# Designing a nanobody against a ricin B lectin domain protein

Target, a ricin B lectin domain-containing protein from Flavobacteriaceae: MKTTNLIIKAFNDTNYCWEAFPSTKNEEIAMNTYDPENQDQKWTIIDSKITINTKNQGAKVAESYPNNNRLETSNNHPNDVDQVFNFQHVKGQDSNVYFISCNTKNQGLLYVYGNSKNHQGIGLREYNHSDTELYWVIE

Starting nanobody, numbered sequentially along the chain: QVQLAESGGGLVQPGGSLRLSCSASGGSSLPNYVGWYRQAPGKQRELVASIFVTGIVVTNYADSVKGRFTISRDNVEKRVYLEMNNLKPEDTAVYYCNAVDEFGNYWGQGTQVTVSS

All structures and binding effects here are model predictions, and experiments might show otherwise.

## 1. S50W and F52M

Problem: How do S50W and F52M change predicted binding?

Solution: They erode it. In the template (the best design so far, here the starting nanobody), CDR2's Ser50 hydrogen-bonds to target Asn103, while Phe52 rests against target Asn86, Asn103 and Leu109. The variant cannot be placed reliably, so its contacts are unknown. Tryptophan may be too bulky to replace a small hydroxyl side chain.

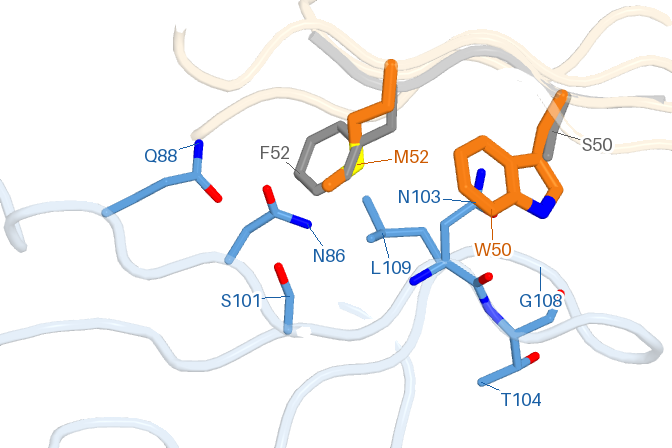
S50W and F52M overlaid on the template's pose near target Asn86, Asn103 and Leu109, with old side chains gray, new ones orange and target residues blue. Only one of the repeated predictions is pictured each time, with dashes for its possible hydrogen bonds; a bond that most other predictions lack is treated as absent in the text.

## 2. Y33G, F52M and I56L

Problem: Is predicted binding tighter, looser or the same with Y33G, F52M and I56L?

Solution: Looser, with no dependable binding geometry. The template's Tyr33, in CDR1, lies against target Asn103 and Leu109, while its Ile56 only grazes target Ser48 and Val84. Glycine removes one ring and methionine the other, plausibly stripping the cover from target Leu109.

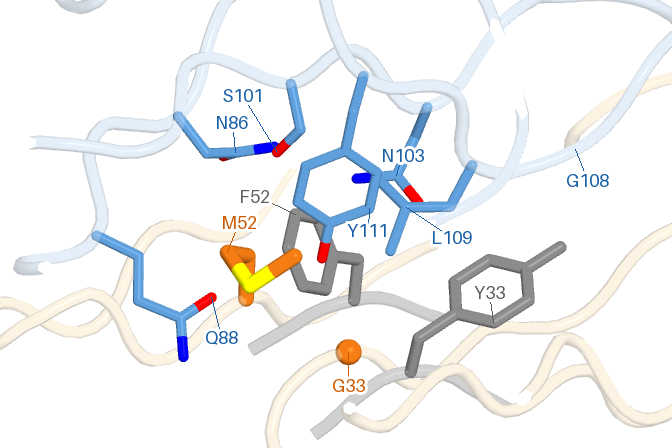
Y33G and F52M near target Asn86, Asn103 and Leu109.

## 3. V58R and G104L

Problem: After V58R and G104L, is the nanobody predicted to bind worse than the template?

Solution: Yes, it binds worse in the model, which finds no convincing arrangement. The template's Val58 (CDR2) brushes target Val84 and Asn103, and its Gly104 (CDR3) brushes target Tyr127. Both replacements are larger and could crowd the interface, though such faint contacts explain little.

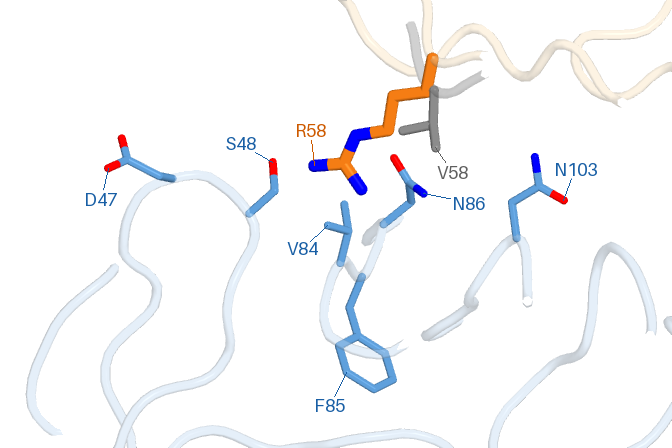
V58R overlaid on the template's pose near target Val84 and Asn103.

## 4. Y33N and E102D

Problem: Is modelled binding worse or better with Y33N and E102D?

Solution: Worse, and the complex is uncertain. Asparagine offers little of Tyr33's broad surface to target Asn103 and Leu109. CDR3's Glu102 bonds to target Tyr127 through its own backbone, which aspartate could also do, so the missing ring is the likelier culprit.

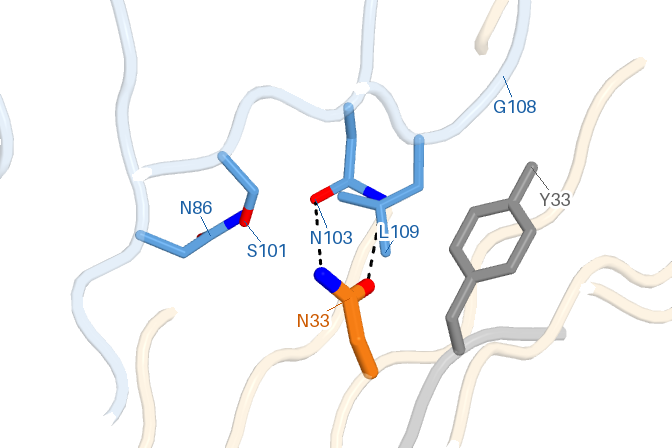
Y33N near target Asn103 and Leu109.

## 5. Y33W and F52Y

Problem: What is the predicted effect of Y33W and F52Y on binding?

Solution: Decline. Both binder positions stay aromatic, yet no trustworthy pose emerges. The original rings share target Asn103 and Leu109, and enlarging both may overfill that space.

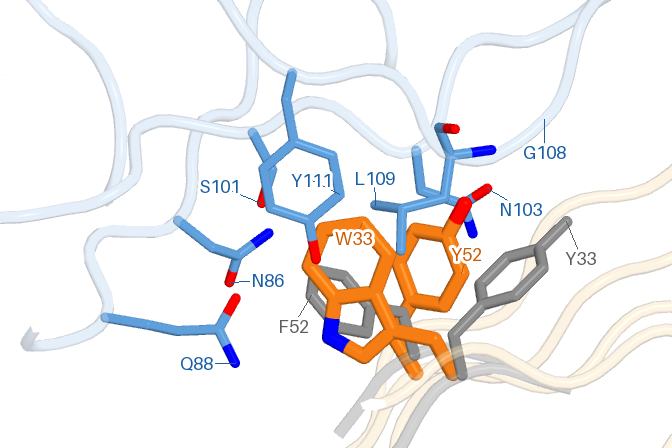
Y33W and F52Y overlaid on the template's pose near target Asn103 and Leu109.

## 6. Y33F, S50T and F52Y

Problem: What do Y33F, S50T and F52Y do to predicted binding?

Solution: They weaken it, leaving the nanobody's placement unresolved. These are mild changes around target Asn103: one ring loses a hydroxyl, another gains one, and position 50 adds a methyl. The old contacts do not reveal which matters.

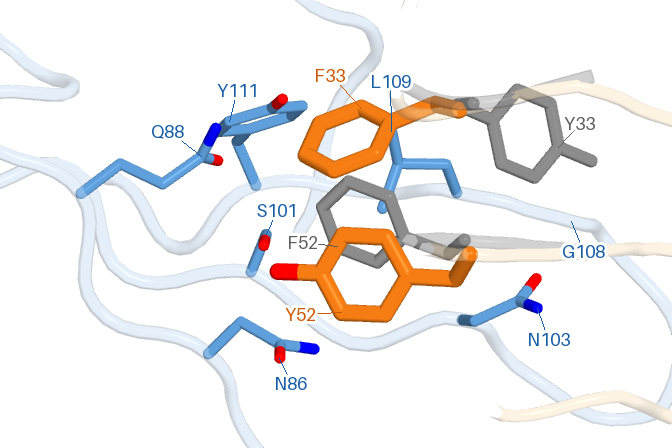
Y33F and F52Y overlaid on the template's pose near target Asn86, Asn103 and Leu109.

## 7. S50L and F52Y

Problem: What is the computed verdict on S50L and F52Y: tighter, looser or the same?

Solution: Looser, again without a reliable pose. Leucine cannot make Ser50's side-chain hydrogen bond to target Asn103. F52Y is also common to three unsuccessful variants, though never tested alone.

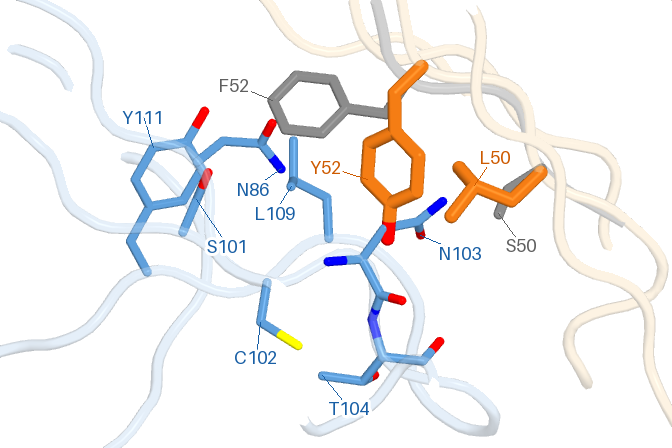
S50L and F52Y overlaid on the template's pose near target Asn103 and Leu109.

## 8. F52L and T54G

Problem: Do F52L and T54G make a worse predicted binder than the template?

Solution: No, it is predicted to bind better. Leu52 keeps phenylalanine's contacts with target Asn86, Asn103 and Leu109, so a ring is unnecessary there. Gly54 gives up threonine's hydrogen bond and packing with target Asn86, but the backbone of neighboring Gly55 now bonds to that residue. The binder's Ile56 also settles against target Ser48, and Tyr33 against target Gly108.

Smaller side chains may let CDR2 sit closer. Both substitutions enter the template.

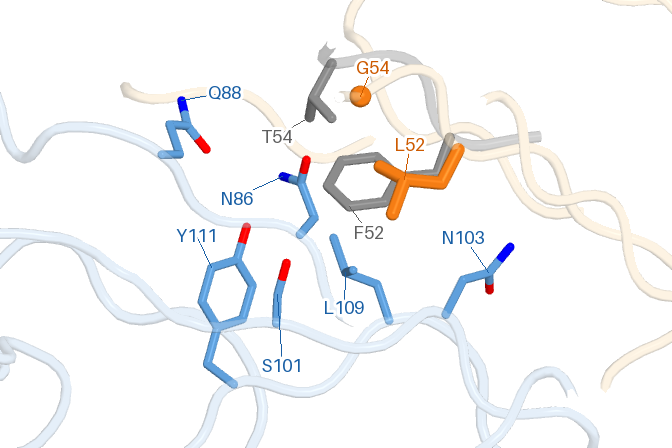
F52L and T54G near target Asn86, Asn103 and Leu109.

## 9. Y33N and V58W

Problem: Do Y33N and V58W leave predicted binding worse or better?

Solution: Far worse, with no credible complex. In the new template, Val58 nestles against target Val81 and Asn103, and its backbone hydrogen-bonds to Asn103. Tryptophan could push that backbone away, while asparagine sacrifices Tyr33's ring.

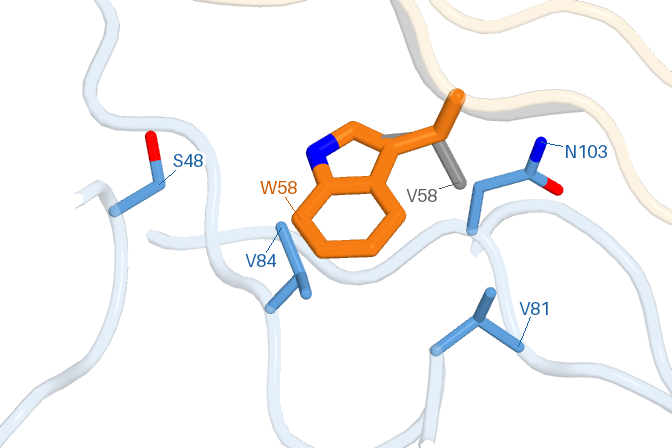
V58W overlaid on the template's pose near target Val81 and Asn103.

## 10. L52F and V100E

Problem: Which word sums up the modelled binding effect of L52F and V100E?

Solution: Decline, and a steep one, with the pose left in doubt. CDR3's Val100 sits against target Leu109 and Tyr127, a largely nonpolar setting where burying glutamate's charge should be costly. L52F also undoes part of the earlier winning pair.

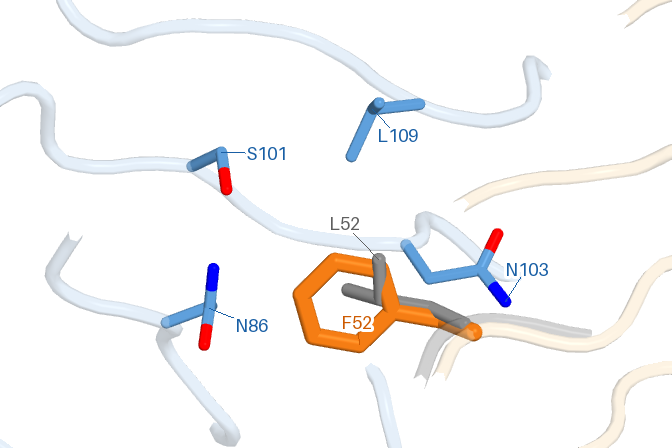
L52F overlaid on the template's pose near target Asn86, Asn103 and Leu109.

## 11. Y33F, L52F and G104S

Problem: How is binding expected to respond to Y33F, L52F and G104S?

Solution: It is predicted to fall sharply, and no pose is dependable. The binder loses Tyr33's hydroxyl, regains bulk at position 52 beside target Leu109, and gives up a flexible glycine that skims target Tyr127. Any of these could disturb the fit.

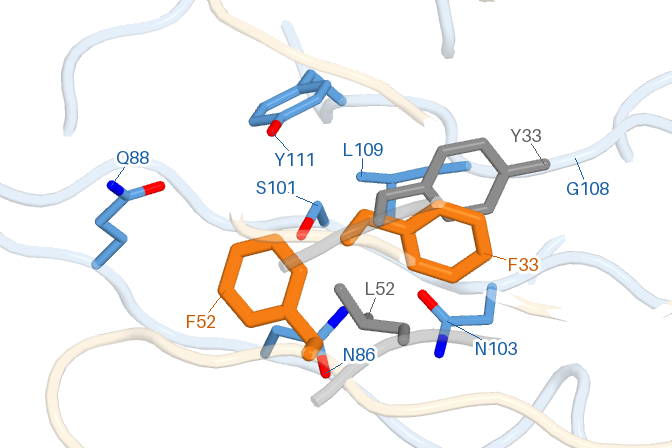
Y33F and L52F near target Asn103, Gly108 and Leu109.

## 12. Y33L and N105K

Problem: With Y33L and N105K, is modelled binding tighter, looser or unchanged?

Solution: Much looser, and the docking is unresolved. Leucine is hydrophobic but may not span target Asn103, Gly108 and Leu109 as Tyr33 does. CDR3's Asn105 lies at the fringe of target Glu126 and Tyr127. Lysine could complement that glutamate, but any benefit is hidden here.

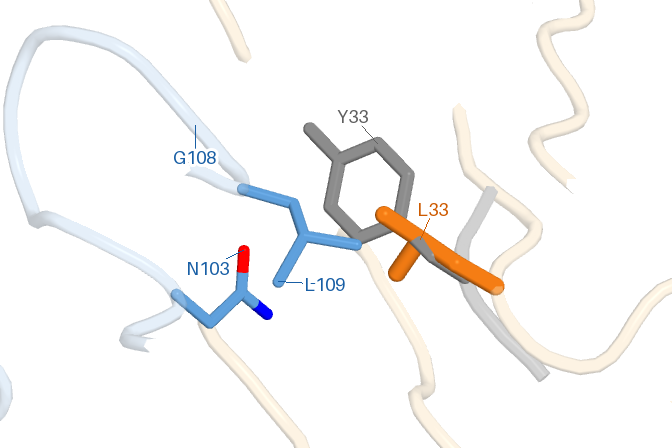
Y33L near target Asn103, Gly108 and Leu109.

## 13. Y33G and G55D

Problem: Is the variant with Y33G and G55D expected to bind worse than the template?

Solution: Yes, far worse in the prediction, which cannot seat it reliably. Glycine deletes Tyr33's side-chain packing. Aspartate adds a charge where Gly55's backbone bonds to target Asn86, but its effect cannot be separated from the loss of the ring.

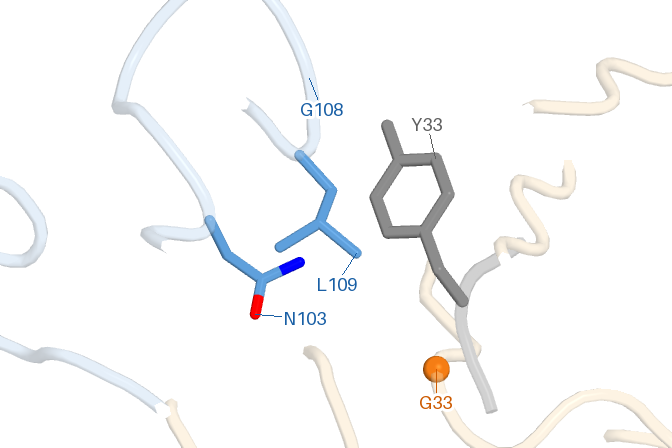
Y33G near target Asn103, Gly108 and Leu109.

## 14. S50T and G55N

Problem: Is computed binding worse or better after S50T and G55N?

Solution: Far better. Thr50 preserves the hydrogen bond to target Asn103. Asn55 keeps the backbone bond to target Asn86 and adds a bond to the backbone of target Phe85, something glycine has no side chain to offer.

Elsewhere, Tyr33 gains a hydrogen bond to the backbone of target Leu109. Framework Asn60 trades its bond to the backbone of target Asn103 for one to that of Lys105, and also leans against that lysine. Both substitutions are carried forward.

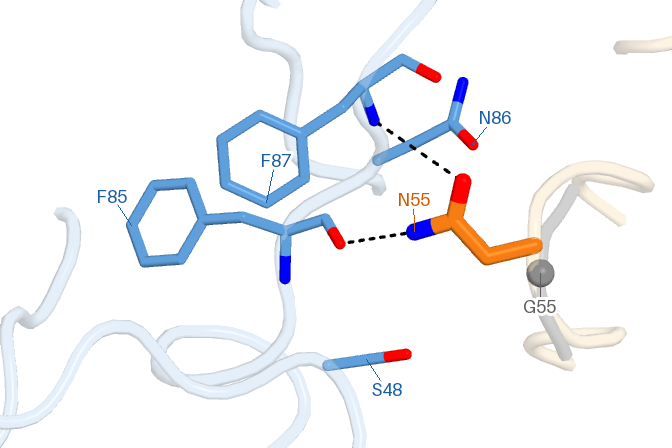
G55N near target Phe85, Asn86 and Phe87.

## 15. T50S and E102D

Problem: What verdict describes the predicted binding consequence of T50S and E102D?

Solution: Decline. Ser50 still bonds to target Asn103, but the recent gains at binder Tyr33 and Asn60 reverse, hinting that threonine's methyl helps set the binder's position. The shorter Asp102 retains the backbone bond to target Tyr127 but exchanges glutamate's salt bridge with target Lys91 for a hydrogen bond to Gln88. Either loss could account for the drop.

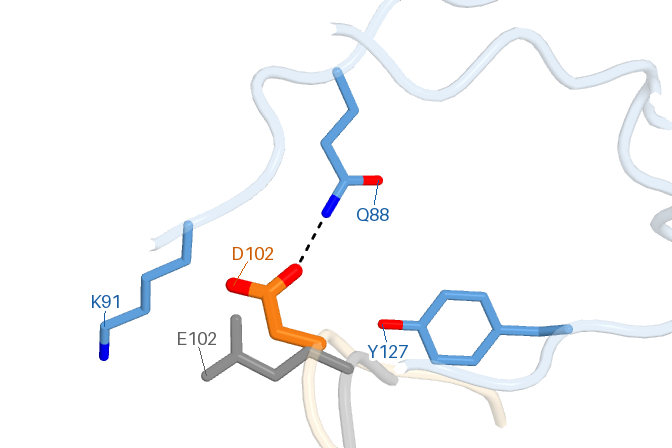
E102D near target Gln88, Lys91 and Tyr127.

## 16. Y33S and G54I

Problem: In brief, how do Y33S and G54I alter modelled binding?

Solution: They erode it severely, and the predicted complex is unreliable. Serine is probably too short to reproduce Tyr33's packing or its bond to the backbone of target Leu109. Isoleucine puts a branched side chain near target Asn86, where Gly54 makes only light contact, and may distort the loop.

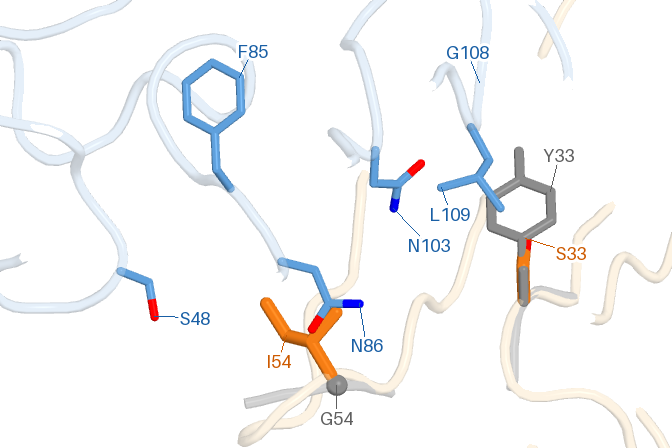
Y33S and G54I overlaid on the template's pose near target Asn86, Gly108 and Leu109.

## 17. T59W, D101S and N105R

Problem: Do T59W, D101S and N105R give tighter, looser or equal predicted binding?

Solution: Tighter. Where the binder's Asn105 only grazes target Glu126, the longer, positive Arg105 forms a salt bridge with it and hydrogen-bonds to the backbone of target Leu109. Trp59 (CDR2) and Ser101 (CDR3) remain marginal contacts of target Val81 and Tyr127, respectively. Arginine offers the clearest explanation, although no variant isolates it. All three substitutions are kept.

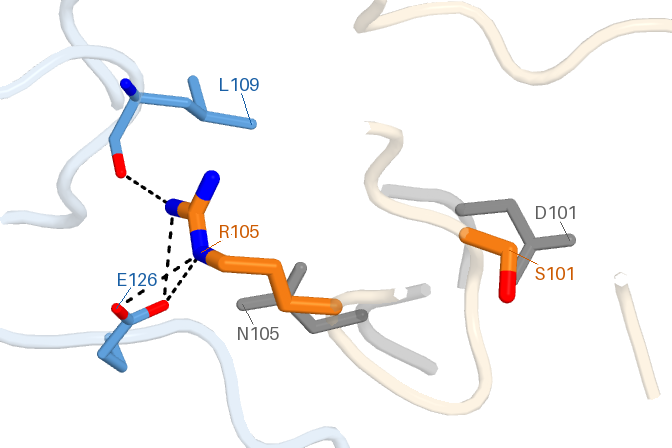
D101S and N105R near target Leu109 and Glu126.

## What this target wants from a binder

The best design combines S50T, F52L, T54G, G55N, T59W, D101S and N105R. It has a confidently modelled interface and is predicted to bind far better than the starting nanobody.

Final sequence: QVQLAESGGGLVQPGGSLRLSCSASGGSSLPNYVGWYRQAPGKQRELVATILVGNIVVWNYADSVKGRFTISRDNVEKRVYLEMNNLKPEDTAVYYCNAVSEFGRYWGQGTQVTVSS

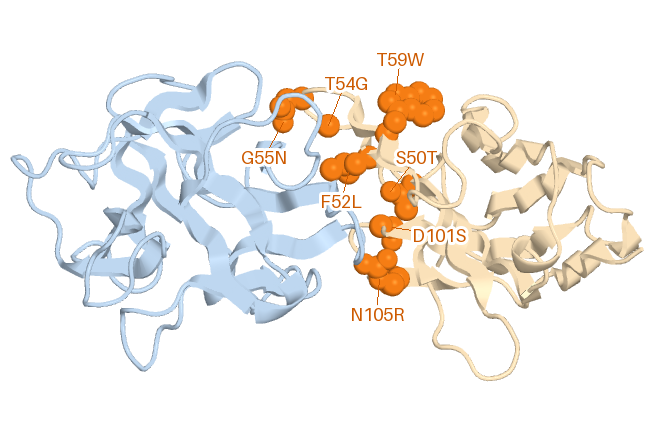
The final complex, with the target pale blue, the binder pale orange and side chains that differ from the start as orange spheres.

The predictions favor a close fit around target Asn103 and Leu109. Binder Tyr33 covers both and bonds to the Leu109 backbone. Every variant replacing it fares worse, though each carries other substitutions too. Around it, the preferred side chains are modest in size: a hydroxyl-bearing Thr50 for target Asn103, and aliphatic Leu52, Val58 and Val100 for packing.

In CDR2, the model favors glycine at 54 and a neutral amide at 55. In the final complex, Asn55 bonds to target Asn86 and the Phe87 backbone, while Ile56 rests on target Ser48.

Around this core, the predictions favor long, complementary charges: binder Glu102 for target Lys91, and Arg105 for target Glu126. Framework Asn60 and Asp63 engage target Lys105, although the binder's Lys66 leaves a like charge nearby.

The modelled results argue against bulky residues at binder positions 50, 54 and 58, a return to rings at 52, a negative charge at 100 and a shorter acid at 102. Since all of these come from combined substitutions, each warning is an inference.